# Reshaping an antibody Fv against a HEPN domain-containing protein

The target is a HEPN domain-containing protein from Candidatus Gottesmanbacteria bacterium.

Target sequence: MNTYIALSSLAMDLDRVSIGLYRKSYKMADRFAEEALKRRREIDGKKVKPYIVKLLGDMERSLKSADNDRKAEDTLMYSTLFQNAALAIK

Starting Fv, numbered sequentially along each chain: VH: EVQLQQSGVELVRAGSSVKMSCKASGYDITSYPMNWVKQRPGQGLEWIGYNWGKFGVITYNEKFKGKTTLTVDKSSNTAYMQLRSLTSEDSAVYFCARRGDKGQGHAFGYWGQGTTLTVSS VL: DIQMTQIPSSLSASLGDRVSISCRASQDLYFRLNWYQQKPDGTIKLLIYFADMLHSGVPSRFSGSGSGTDYSLTISNLEQEDIATYFCQQSDSLPWTFGGGTKLEIK

This is the structural model for those sequences.
């Protein structure tokens, strides 16, 4: 229950980071990156498949990168994967 | 250059199954989700689902879950969609589609030419 | 599912005209709104992504606008090759959904 909501919210936050970076709305991107990190902390690694735990760690590292073009593509990828993960446990 | 080439016209009997293909060139088919879209005359376009081979993730529009099976074959760089228990409601044009280039989000920048399926009773 | 309402369903206009097609979503799309063109032979091409970004190779007489729930596609200086059906599509939330389409004809 809470894991579905946390993953769905994380996916949405990361999608907003991605589009913020593509549109050069950097304040928006930063705001949603902060929200994504908060949502990450709400996810119990024991309630998701191991590859999702790895992706969560990789996502955190990506959000701290200064490479906005790579970050925009990476956050789109993580958003999609976490949305799929949320649907799989609903 | 990315190109998606779909299999030819299908005429099949009601109650049977059909499997259509979408061969990708210019990229590794497993690197991106391969989407499928249905178009009936007068019904517009409907997203069926996608298969993301790299991660083994398959996602269906709930409307098509149970009707469809989406697979990819990395060695032939080809995606497949199987439709089972065919009825006249399945008569449509089916497209495969991939997201566009980096920076274009989820928008479908690459489309196959479509496969026309006609289901006869 | 996000409902996409596209208006008009058909449109007849003259060469050189400026036409607009409306697309409304049942919830905020955060610019995840795309436009496609389907030619009479059935082929589909991307025109606009992120509400207002022109896809490579698309003539500049095509433009997109909007935000939130309301978006539009404008074609200026209408040409014969623009005879097609146009679809909006949201890519914000799964399942991705399309508008009903707008069939454009030149009179």
């Amino acid at each position: 229950m809470n894991t579905y909501i946390a993953l769905s919210s994380l996916a949405m936050d990361l999608d907003r980071v991605s589009i913020g970076l593509y549109r050069k709305s950097y304040k928006m991107a930063d705001r949603f990156a902060e929200e994504a990190l908060k949502r990450r902390r709400e996810i119990d690694g024991k309630k998701v498949k191991p590859y999702i735990v790895k992706l969560l760690g990789d996502m955190e590292r990506s959000l701290k990168s200064a490479d906005n073009d790579r970050k925009a593509e990476d956050t789109l990828m993580y958003s999609t994967l976490f949305q799929n993960a949320a649907l799989a446990i609903k | 250059e990315v190109q998606l080439q779909q299999s030819g016209v299908e005429l099949v009997r009601a109650g049977s199954s059909v499997k259509m293909s979408c061969k990708a060139s210019g990229y590794d088919i497993t690197s991106y989700p391969m989407n499928w879209v249905k178009q009936r005359p007068g019904q517009g376009l409907e997203w069926i689902g996608y298969n993301w081979g790299k991660f083994g993730v398959i996602t269906y529009n709930e409307k098509f879950k149970g009707k469809t099976t989406l697979t990819v074959d990395k060695s032939s760089n080809t995606a497949y969609m199987q439709l089972r228990s065919l009825t006249s409601e399945d008569s449509a044009v089916y497209f495969c589609a991939r997201r566009g280039d980096k920076g274009q989000g989820h928008a479908f920048g690459y489309w196959g030419q479509g496969t026309t399926l006609t289901v006869s009773s | 599912d996000i409902q996409m309402t596209q208006i008009p369903s058909s449109l007849s206009a003259s060469l050189g005209d400026r036409v607009s097609i409306s697309c409304r979503a049942s919830q905020d799309l955060y610019f995840r709104l795309n436009w496609y063109q389907q030619k009479p032979d059935g082929t589909i091409k991307l025109l606009i992504y992120f509400a207002d970004m022109l896809h490579s190779g698309v003539p500049s007489r095509f433009s997109g606008s909007g935000s939130g729930t309301d978006y539009s596609l404008t074609i200026s200086n209408l040409e014969q090759e623009d005879i097609a059906t146009y679809f909006c599509q949201q890519s914000d939330s799964l399942p991705w959904t399309f508008g009903g389409g707008t069939k454009l004809e030149i009179k």

All structures and effects on binding described here are computational predictions, not measurements.

## The aromatic contacts and the third heavy loop

Our model estimates that the first trial, heavy Y50R with light Y30L and L94D, greatly diminishes binding. In the starting design, heavy Tyr50 hydrogen-bonds to target Asn84, light Tyr30 lies against target Arg16, and light Leu94 against target Gln83. The variant cannot be placed reliably on the target. Removing two rings while putting charges beside neutral residues plausibly spoils the fit, and the starting design stays.

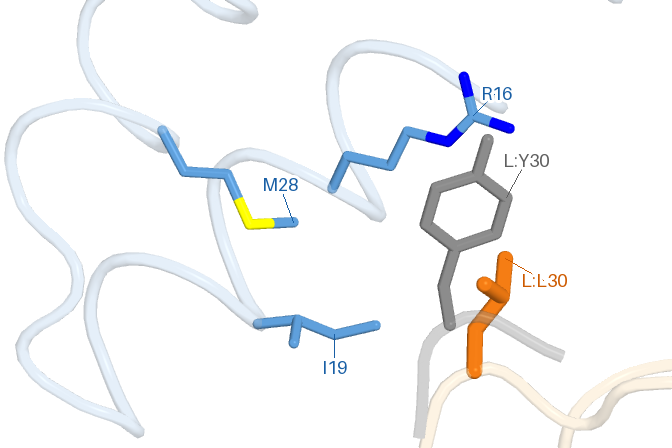
Light Y30L near target Arg16, Ile19 and Met28, with the old side chain gray, the new one orange and target residues blue. Only one of the repeated predictions is pictured each time, with dashes for its possible hydrogen bonds; the text counts only contacts that most of the models share.

The variant with heavy G105A and H106N plus light M53L may well bind far less tightly than the starting design, according to the prediction. Heavy His106 originally rests on target Leu76, whereas heavy Gly105 and light Met53 only graze the target. That makes the lost histidine ring a natural suspect, but there is no dependable pose to check this against. None of the mutations is kept.

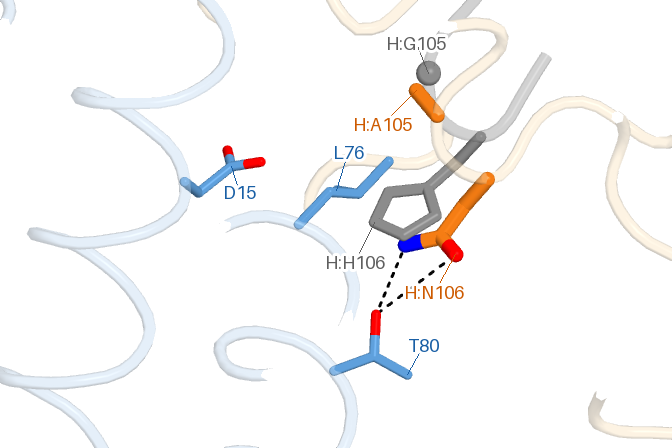
Heavy H106N and G105A beside target Asp15, Leu76 and Thr80.

Following heavy F55L and light Y30H, the target is expected to be bound much worse, and both are dropped. Heavy Phe55 covers a hydrophobic patch at target Met77 and Leu81, while light Tyr30 offers a broad surface to target Arg16. The smaller replacements may cover less at both sites, although the model settles on no clear arrangement.

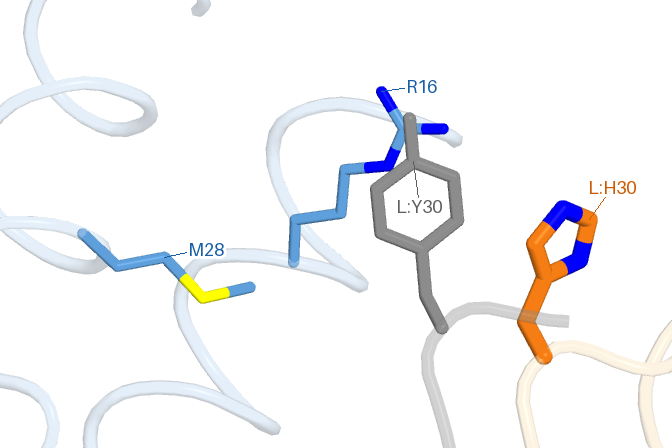
Light Y30H near target Arg16 and Met28.

For the heavy G105I and light D92E variant, predicted binding persists about unchanged. Heavy Ile105 reaches target Glu73, Leu76 and Met77, where glycine made little contact. Light Glu92 behaves like the aspartate, pairing with target Arg16 while sitting close to the like charge of target Asp15. Some packing appears elsewhere, but light Phe50 loses a backbone hydrogen bond with target Arg23. The extra contact brings no evident net benefit, so the starting design stands.

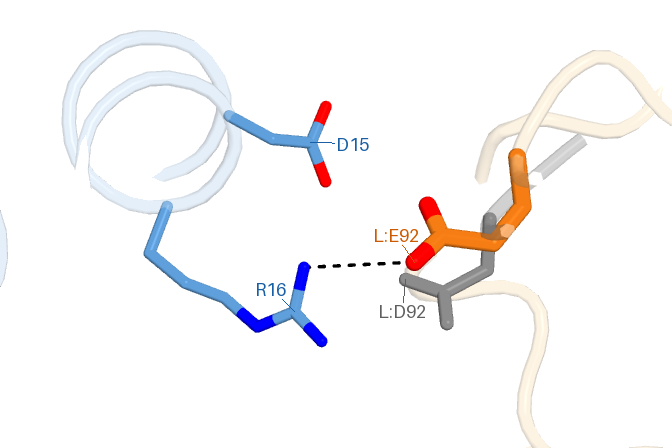
Light D92E beside target Asp15 and Arg16.

The model estimates that heavy T59S and G105A with light F31Y sharply weaken binding. Beforehand, heavy Thr59 hydrogen-bonds to target Asn84, and light Phe31 sits against target Ile19 and Arg23. Each mutation merely adds or removes a methyl or hydroxyl group, and without a reliable pose the contacts do not explain the loss. Heavy G105A has now appeared in two poor variants, though never alone. All three are discarded.

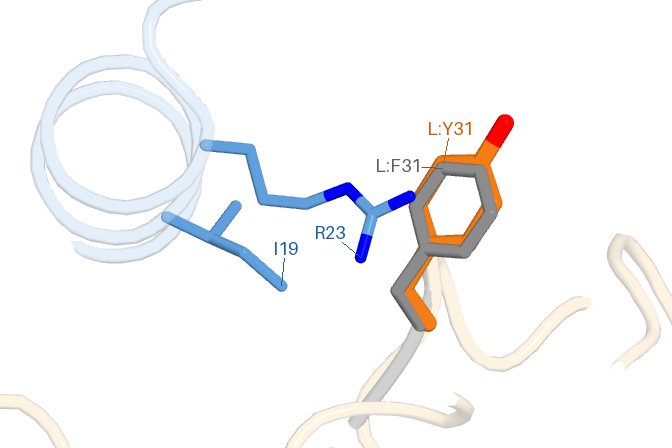
Light F31Y near target Ile19 and Arg23, with the variant laid onto the earlier design's pose.

## Around target Asn84 and Arg23

Heavy V57A with light M53F gives a variant predicted to bind far more tightly than the starting design. Light Phe53 lies against target Arg23, which methionine only brushed, and an aromatic face is a good partner for arginine's flat, positive tip. Heavy Ala57 still touches target Asn84, and the backbone of heavy Ile58 now hydrogen-bonds to that residue, perhaps because alanine leaves more room.

Elsewhere, heavy Tyr50 trades its hydrogen bond to target Asn84 for contact with target Thr80. Heavy His106 gains a hydrogen bond to target Asp15, and light Asp92 no longer sits so close to that acid. The two mutations cannot be credited separately here, and both enter the best design so far.

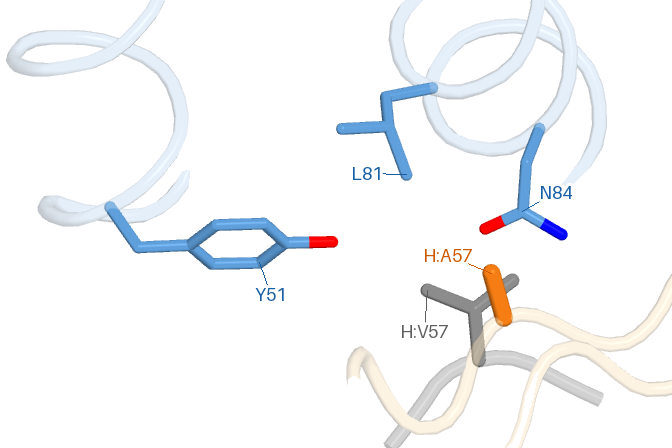
Heavy V57A near target Tyr51, Leu81 and Asn84.

After heavy T59I and H106Q, the target is expected to be bound much worse than by the best design so far. Heavy Ile59 touches target Asn84 and Leu87 but lacks the hydroxyl that bonded to the asparagine, and the backbone bond from heavy Ile58 disappears too. Heavy Gln106 stays on target Leu76 but hydrogen-bonds to target Thr80 in place of Asp15. The new contacts seem a poor exchange for these polar anchors, and neither mutation is kept.

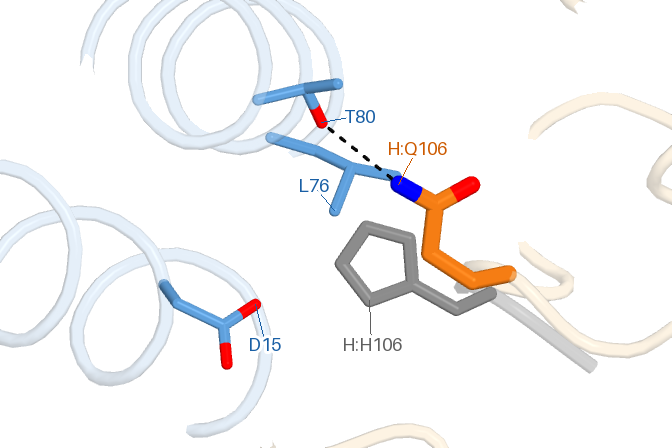
Heavy H106Q beside target Asp15, Leu76 and Thr80.

For heavy Y50L with I58V, modelled binding deteriorates severely, and the pair is dropped. Heavy Tyr50 had been resting on target Thr80, and heavy Ile58 bonds to target Asn84 through its backbone, which valine could in principle also do. The missing ring is therefore the likelier cause, though the variant's placement is too uncertain to confirm it.

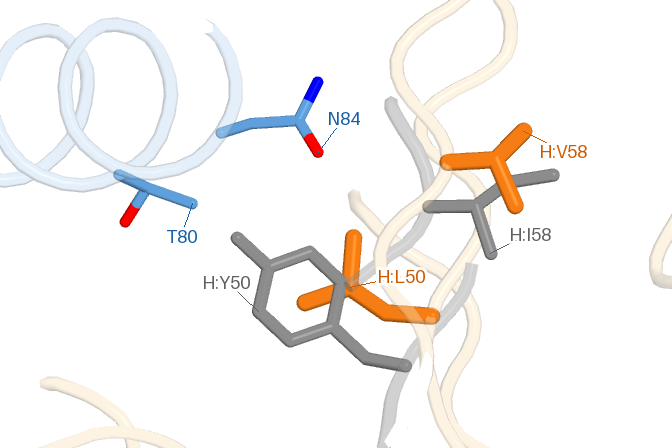
Heavy Y50L and I58V near target Thr80 and Asn84.

Our model estimates that light F31L with D52S greatly reduces binding. Both original residues engage target Arg23, light Phe31 with its ring and light Asp52 through a salt bridge. No trustworthy pose emerges, but taking away an aromatic neighbour and a countercharge together would be expected to loosen the hold on that arginine. Both original residues stay.

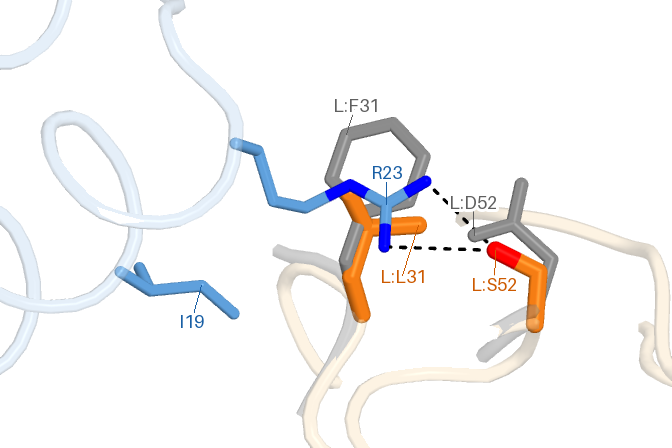
Light F31L and D52S beside target Ile19 and Arg23.

The light Y30E and D52Q variant is computed to bind far less tightly than the best design so far, and is set aside. Light Tyr30 spans target Arg16 and Met28. Glutamate could pair with the arginine but would be poor cover for the methionine, while glutamine at light position 52 cannot form the salt bridge to target Arg23. Either could matter, as the new contacts cannot be reliably assigned.

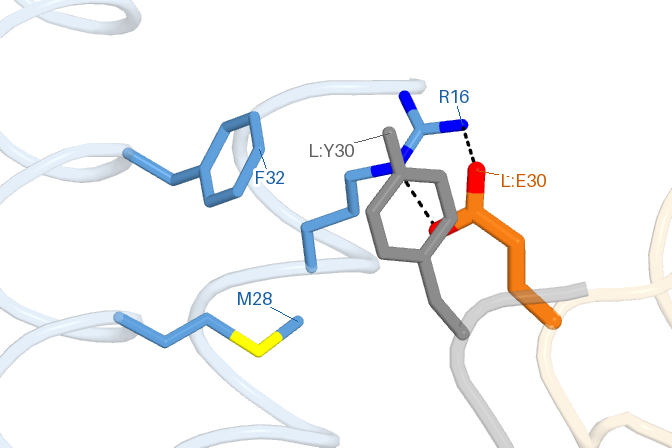
Light Y30E near target Arg16, Met28 and Phe32.

Following heavy G105M and light F31W, the target is predicted to be bound worse. Both larger side chains find contacts: heavy Met105 with target Leu76 and Met77, and light Trp31 with target Ile19 as well as Arg23. However, heavy Ile58 loses its bond to target Asn84, heavy Tyr50 leaves target Thr80, and heavy His106 switches from target Asp15 to Thr80. The bulk may shift the Fv off its better contacts, and neither mutation goes forward.

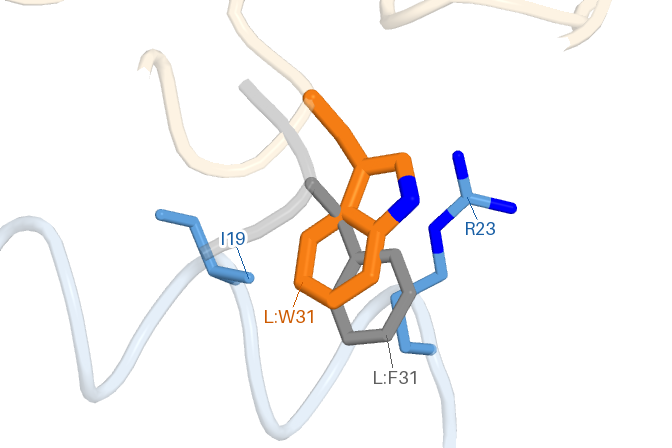
Light F31W beside target Ile19 and Arg23.

## Target Asp15 and the surrounding surface

For the variant with heavy I29V and K54E plus light D92S, predicted binding improves. Neither heavy position makes a lasting contact with the target, before or after. Light Ser92 gives up the salt bridge to target Arg16 and only skims target Asp15, while light Arg32 loses its contact with target Arg16. The contacts do not explain the gain, although removing an acid near target Asp15 could help, as could indirect effects of the heavy mutations. All three join the best design so far.

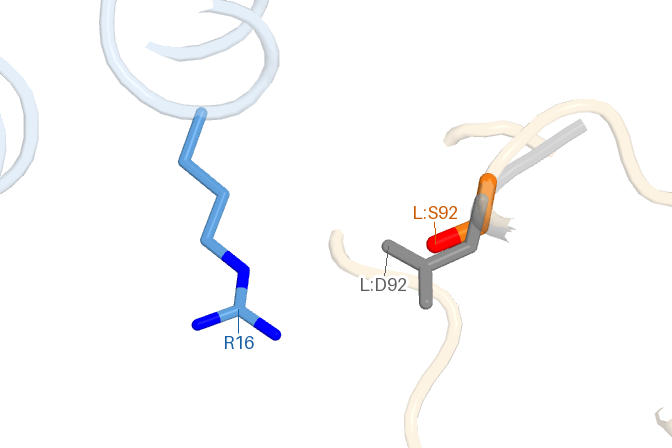
Light D92S near target Arg16.

The model estimates that light R32Q with F53R diminishes binding. Light Gln32 still touches target Ile19 and hydrogen-bonds to target Asp15, but the arginine's salt bridge to that acid is gone. Light Arg53 keeps contact with target Arg23 and adds a bond to the backbone of target Tyr22, yet it brings two positive charges together. Both mutations look electrostatically costly, and both are dropped.

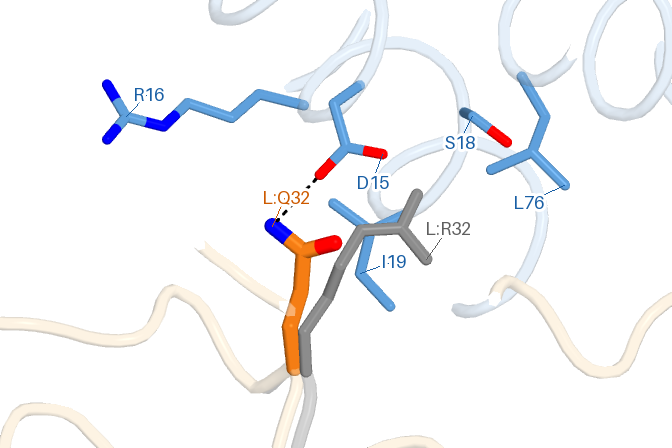
Light R32Q among target Asp15, Arg16, Ser18, Ile19 and Leu76.

The heavy H106R and light R32G variant may well bind more tightly than the best design so far, by the model's estimate. Light Gly32 surrenders the salt bridge and other contacts with target Asp15, and hardly reaches target Ile19. Heavy Arg106 takes over that salt bridge, where histidine offered a hydrogen bond. It also stays against target Leu76 and hydrogen-bonds to target Ser79 and Thr80, while light Leu94 picks up target Gln83.

In effect, the positive charge moves to the heavy chain, where one long side chain can engage two helical stretches of the target. Glycine may make room for it, though neither mutation is tested alone. Both are carried forward.

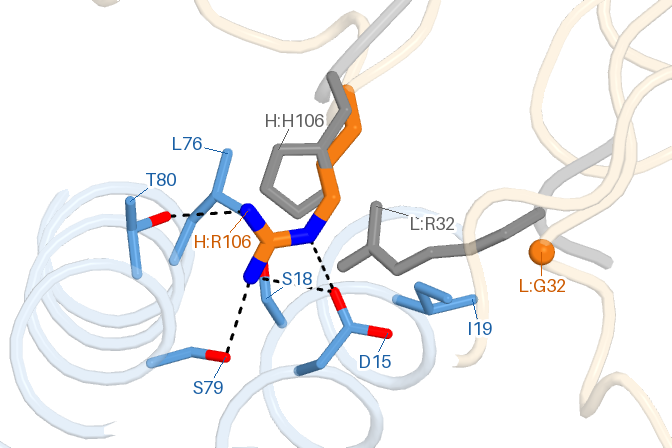
Heavy H106R and light R32G with target Asp15, Ile19, Leu76, Ser79 and Thr80.

After heavy G103A and R106N, the target is expected to be bound far worse. Heavy Ala103 keeps the backbone bond to target Glu73 and adds a backbone bond and packing with target Tyr22. The short, neutral heavy Asn106 loses the salt bridge and hydrogen bonds, only grazing target Asp15, Leu76 and Thr80. With light Arg32 already gone, target Asp15 has no countercharge from the Fv, which is the likeliest explanation. Neither mutation is kept.

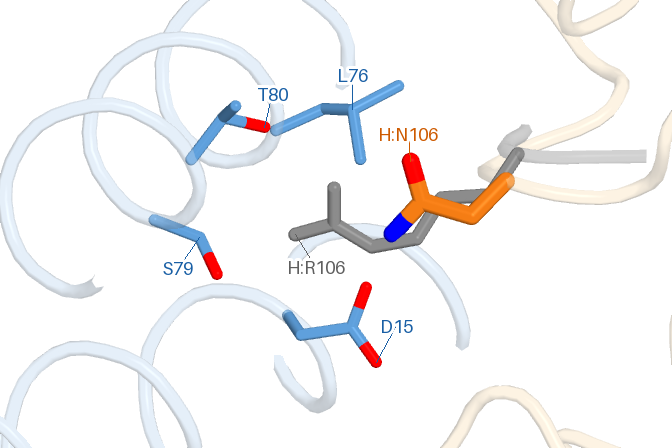
Heavy R106N beside target Asp15, Leu76, Ser79 and Thr80.

## The flanks of the interface

For light G32K with D52Y, computed binding deteriorates greatly. Light Lys32 gains a salt bridge to target Asp15 and contact with target Ile19, but light Tyr52 scarcely meets target Arg23, which the aspartate held by charge. Light Phe50 also loses its backbone bond with that arginine, and light Tyr30 comes away from target Met28 and Phe32. A second cation for an already paired acid apparently cannot offset these losses, and the variant is discarded.

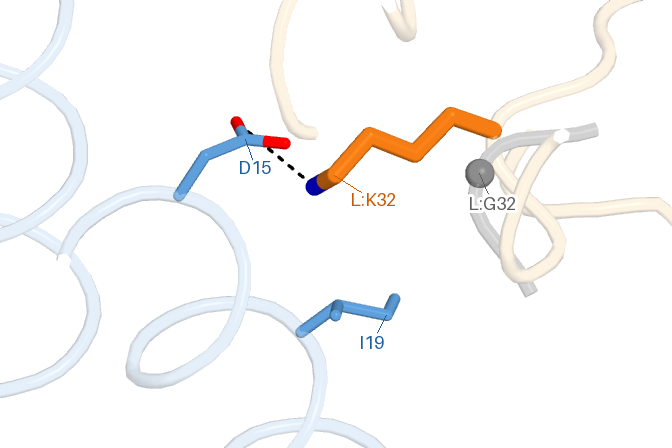
Light G32K near target Asp15 and Ile19.

Our model estimates that heavy A57V with light S91T and S92A leaves binding about the same, so they are not adopted. Heavy Val57 touches target Asn84 as alanine does, and both light positions remain in only glancing contact around target Asp15. The tolerated return to valine hints that light M53F mattered more in the earlier gain, although the other differences prevent a clean comparison.

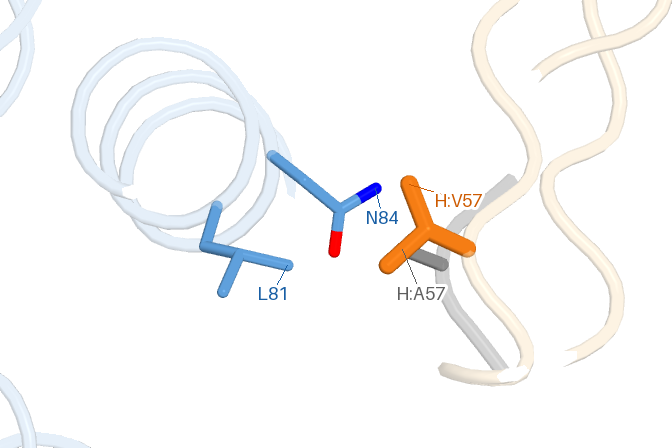
Heavy A57V beside target Leu81 and Asn84.

## The whole interface

The overall best design carries heavy I29V, K54E, V57A and H106R with light R32G, M53F and D92S. Its interface is modelled with confidence, and it is predicted to bind far better than the starting design.

Final sequence: VH: EVQLQQSGVELVRAGSSVKMSCKASGYDVTSYPMNWVKQRPGQGLEWIGYNWGEFGAITYNEKFKGKTTLTVDKSSNTAYMQLRSLTSEDSAVYFCARRGDKGQGRAFGYWGQGTTLTVSS VL: DIQMTQIPSSLSASLGDRVSISCRASQDLYFGLNWYQQKPDGTIKLLIYFADFLHSGVPSRFSGSGSGTDYSLTISNLEQEDIATYFCQQSSSLPWTFGGGTKLEIK

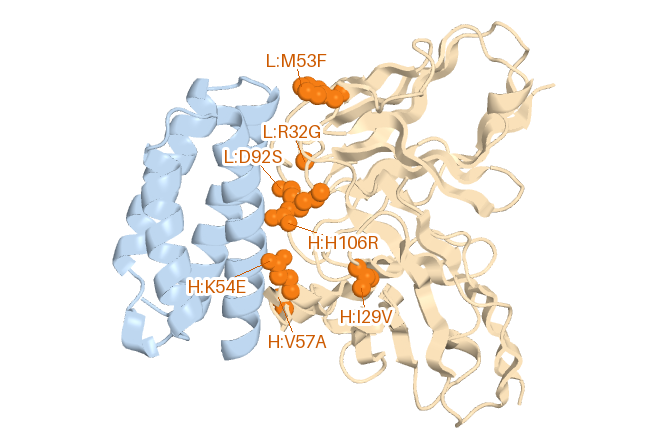
The whole final complex, with the target pale blue, the binder pale orange and side chains that differ from the start as orange spheres.

The predictions favor a positive partner for target Asp15, best supplied by arginine at heavy 106, accompanied by glycine at light 32. That arginine also reaches target Leu76, Ser79 and Thr80. Around target Arg23, they favor an acid at light 52 and phenylalanines at light 31, 50 and 53, with light Tyr30 covering target Arg16, Met28 and Phe32.

On the other flank, the favored design keeps heavy Tyr50, Trp52 and Phe55 over target Met77, Thr80 and Leu81. It holds target Asn84 with hydrogen bonds from heavy Thr59 and the backbone of heavy Ile58, and tolerates alanine or valine at heavy 57. Heavy Arg99 and the backbone of heavy Gly103 engage target Glu73, although neither heavy Arg99 nor Trp52 is tested by mutation.

Because every trial combines mutations, the warnings are inferences. The predictions disfavor leaving target Asp15 or Arg23 without a countercharge, setting a cation beside target Arg23, shrinking the contacting aromatic rings, and adding hydrophobic bulk at the expense of the hydrogen bonds to target Asn84.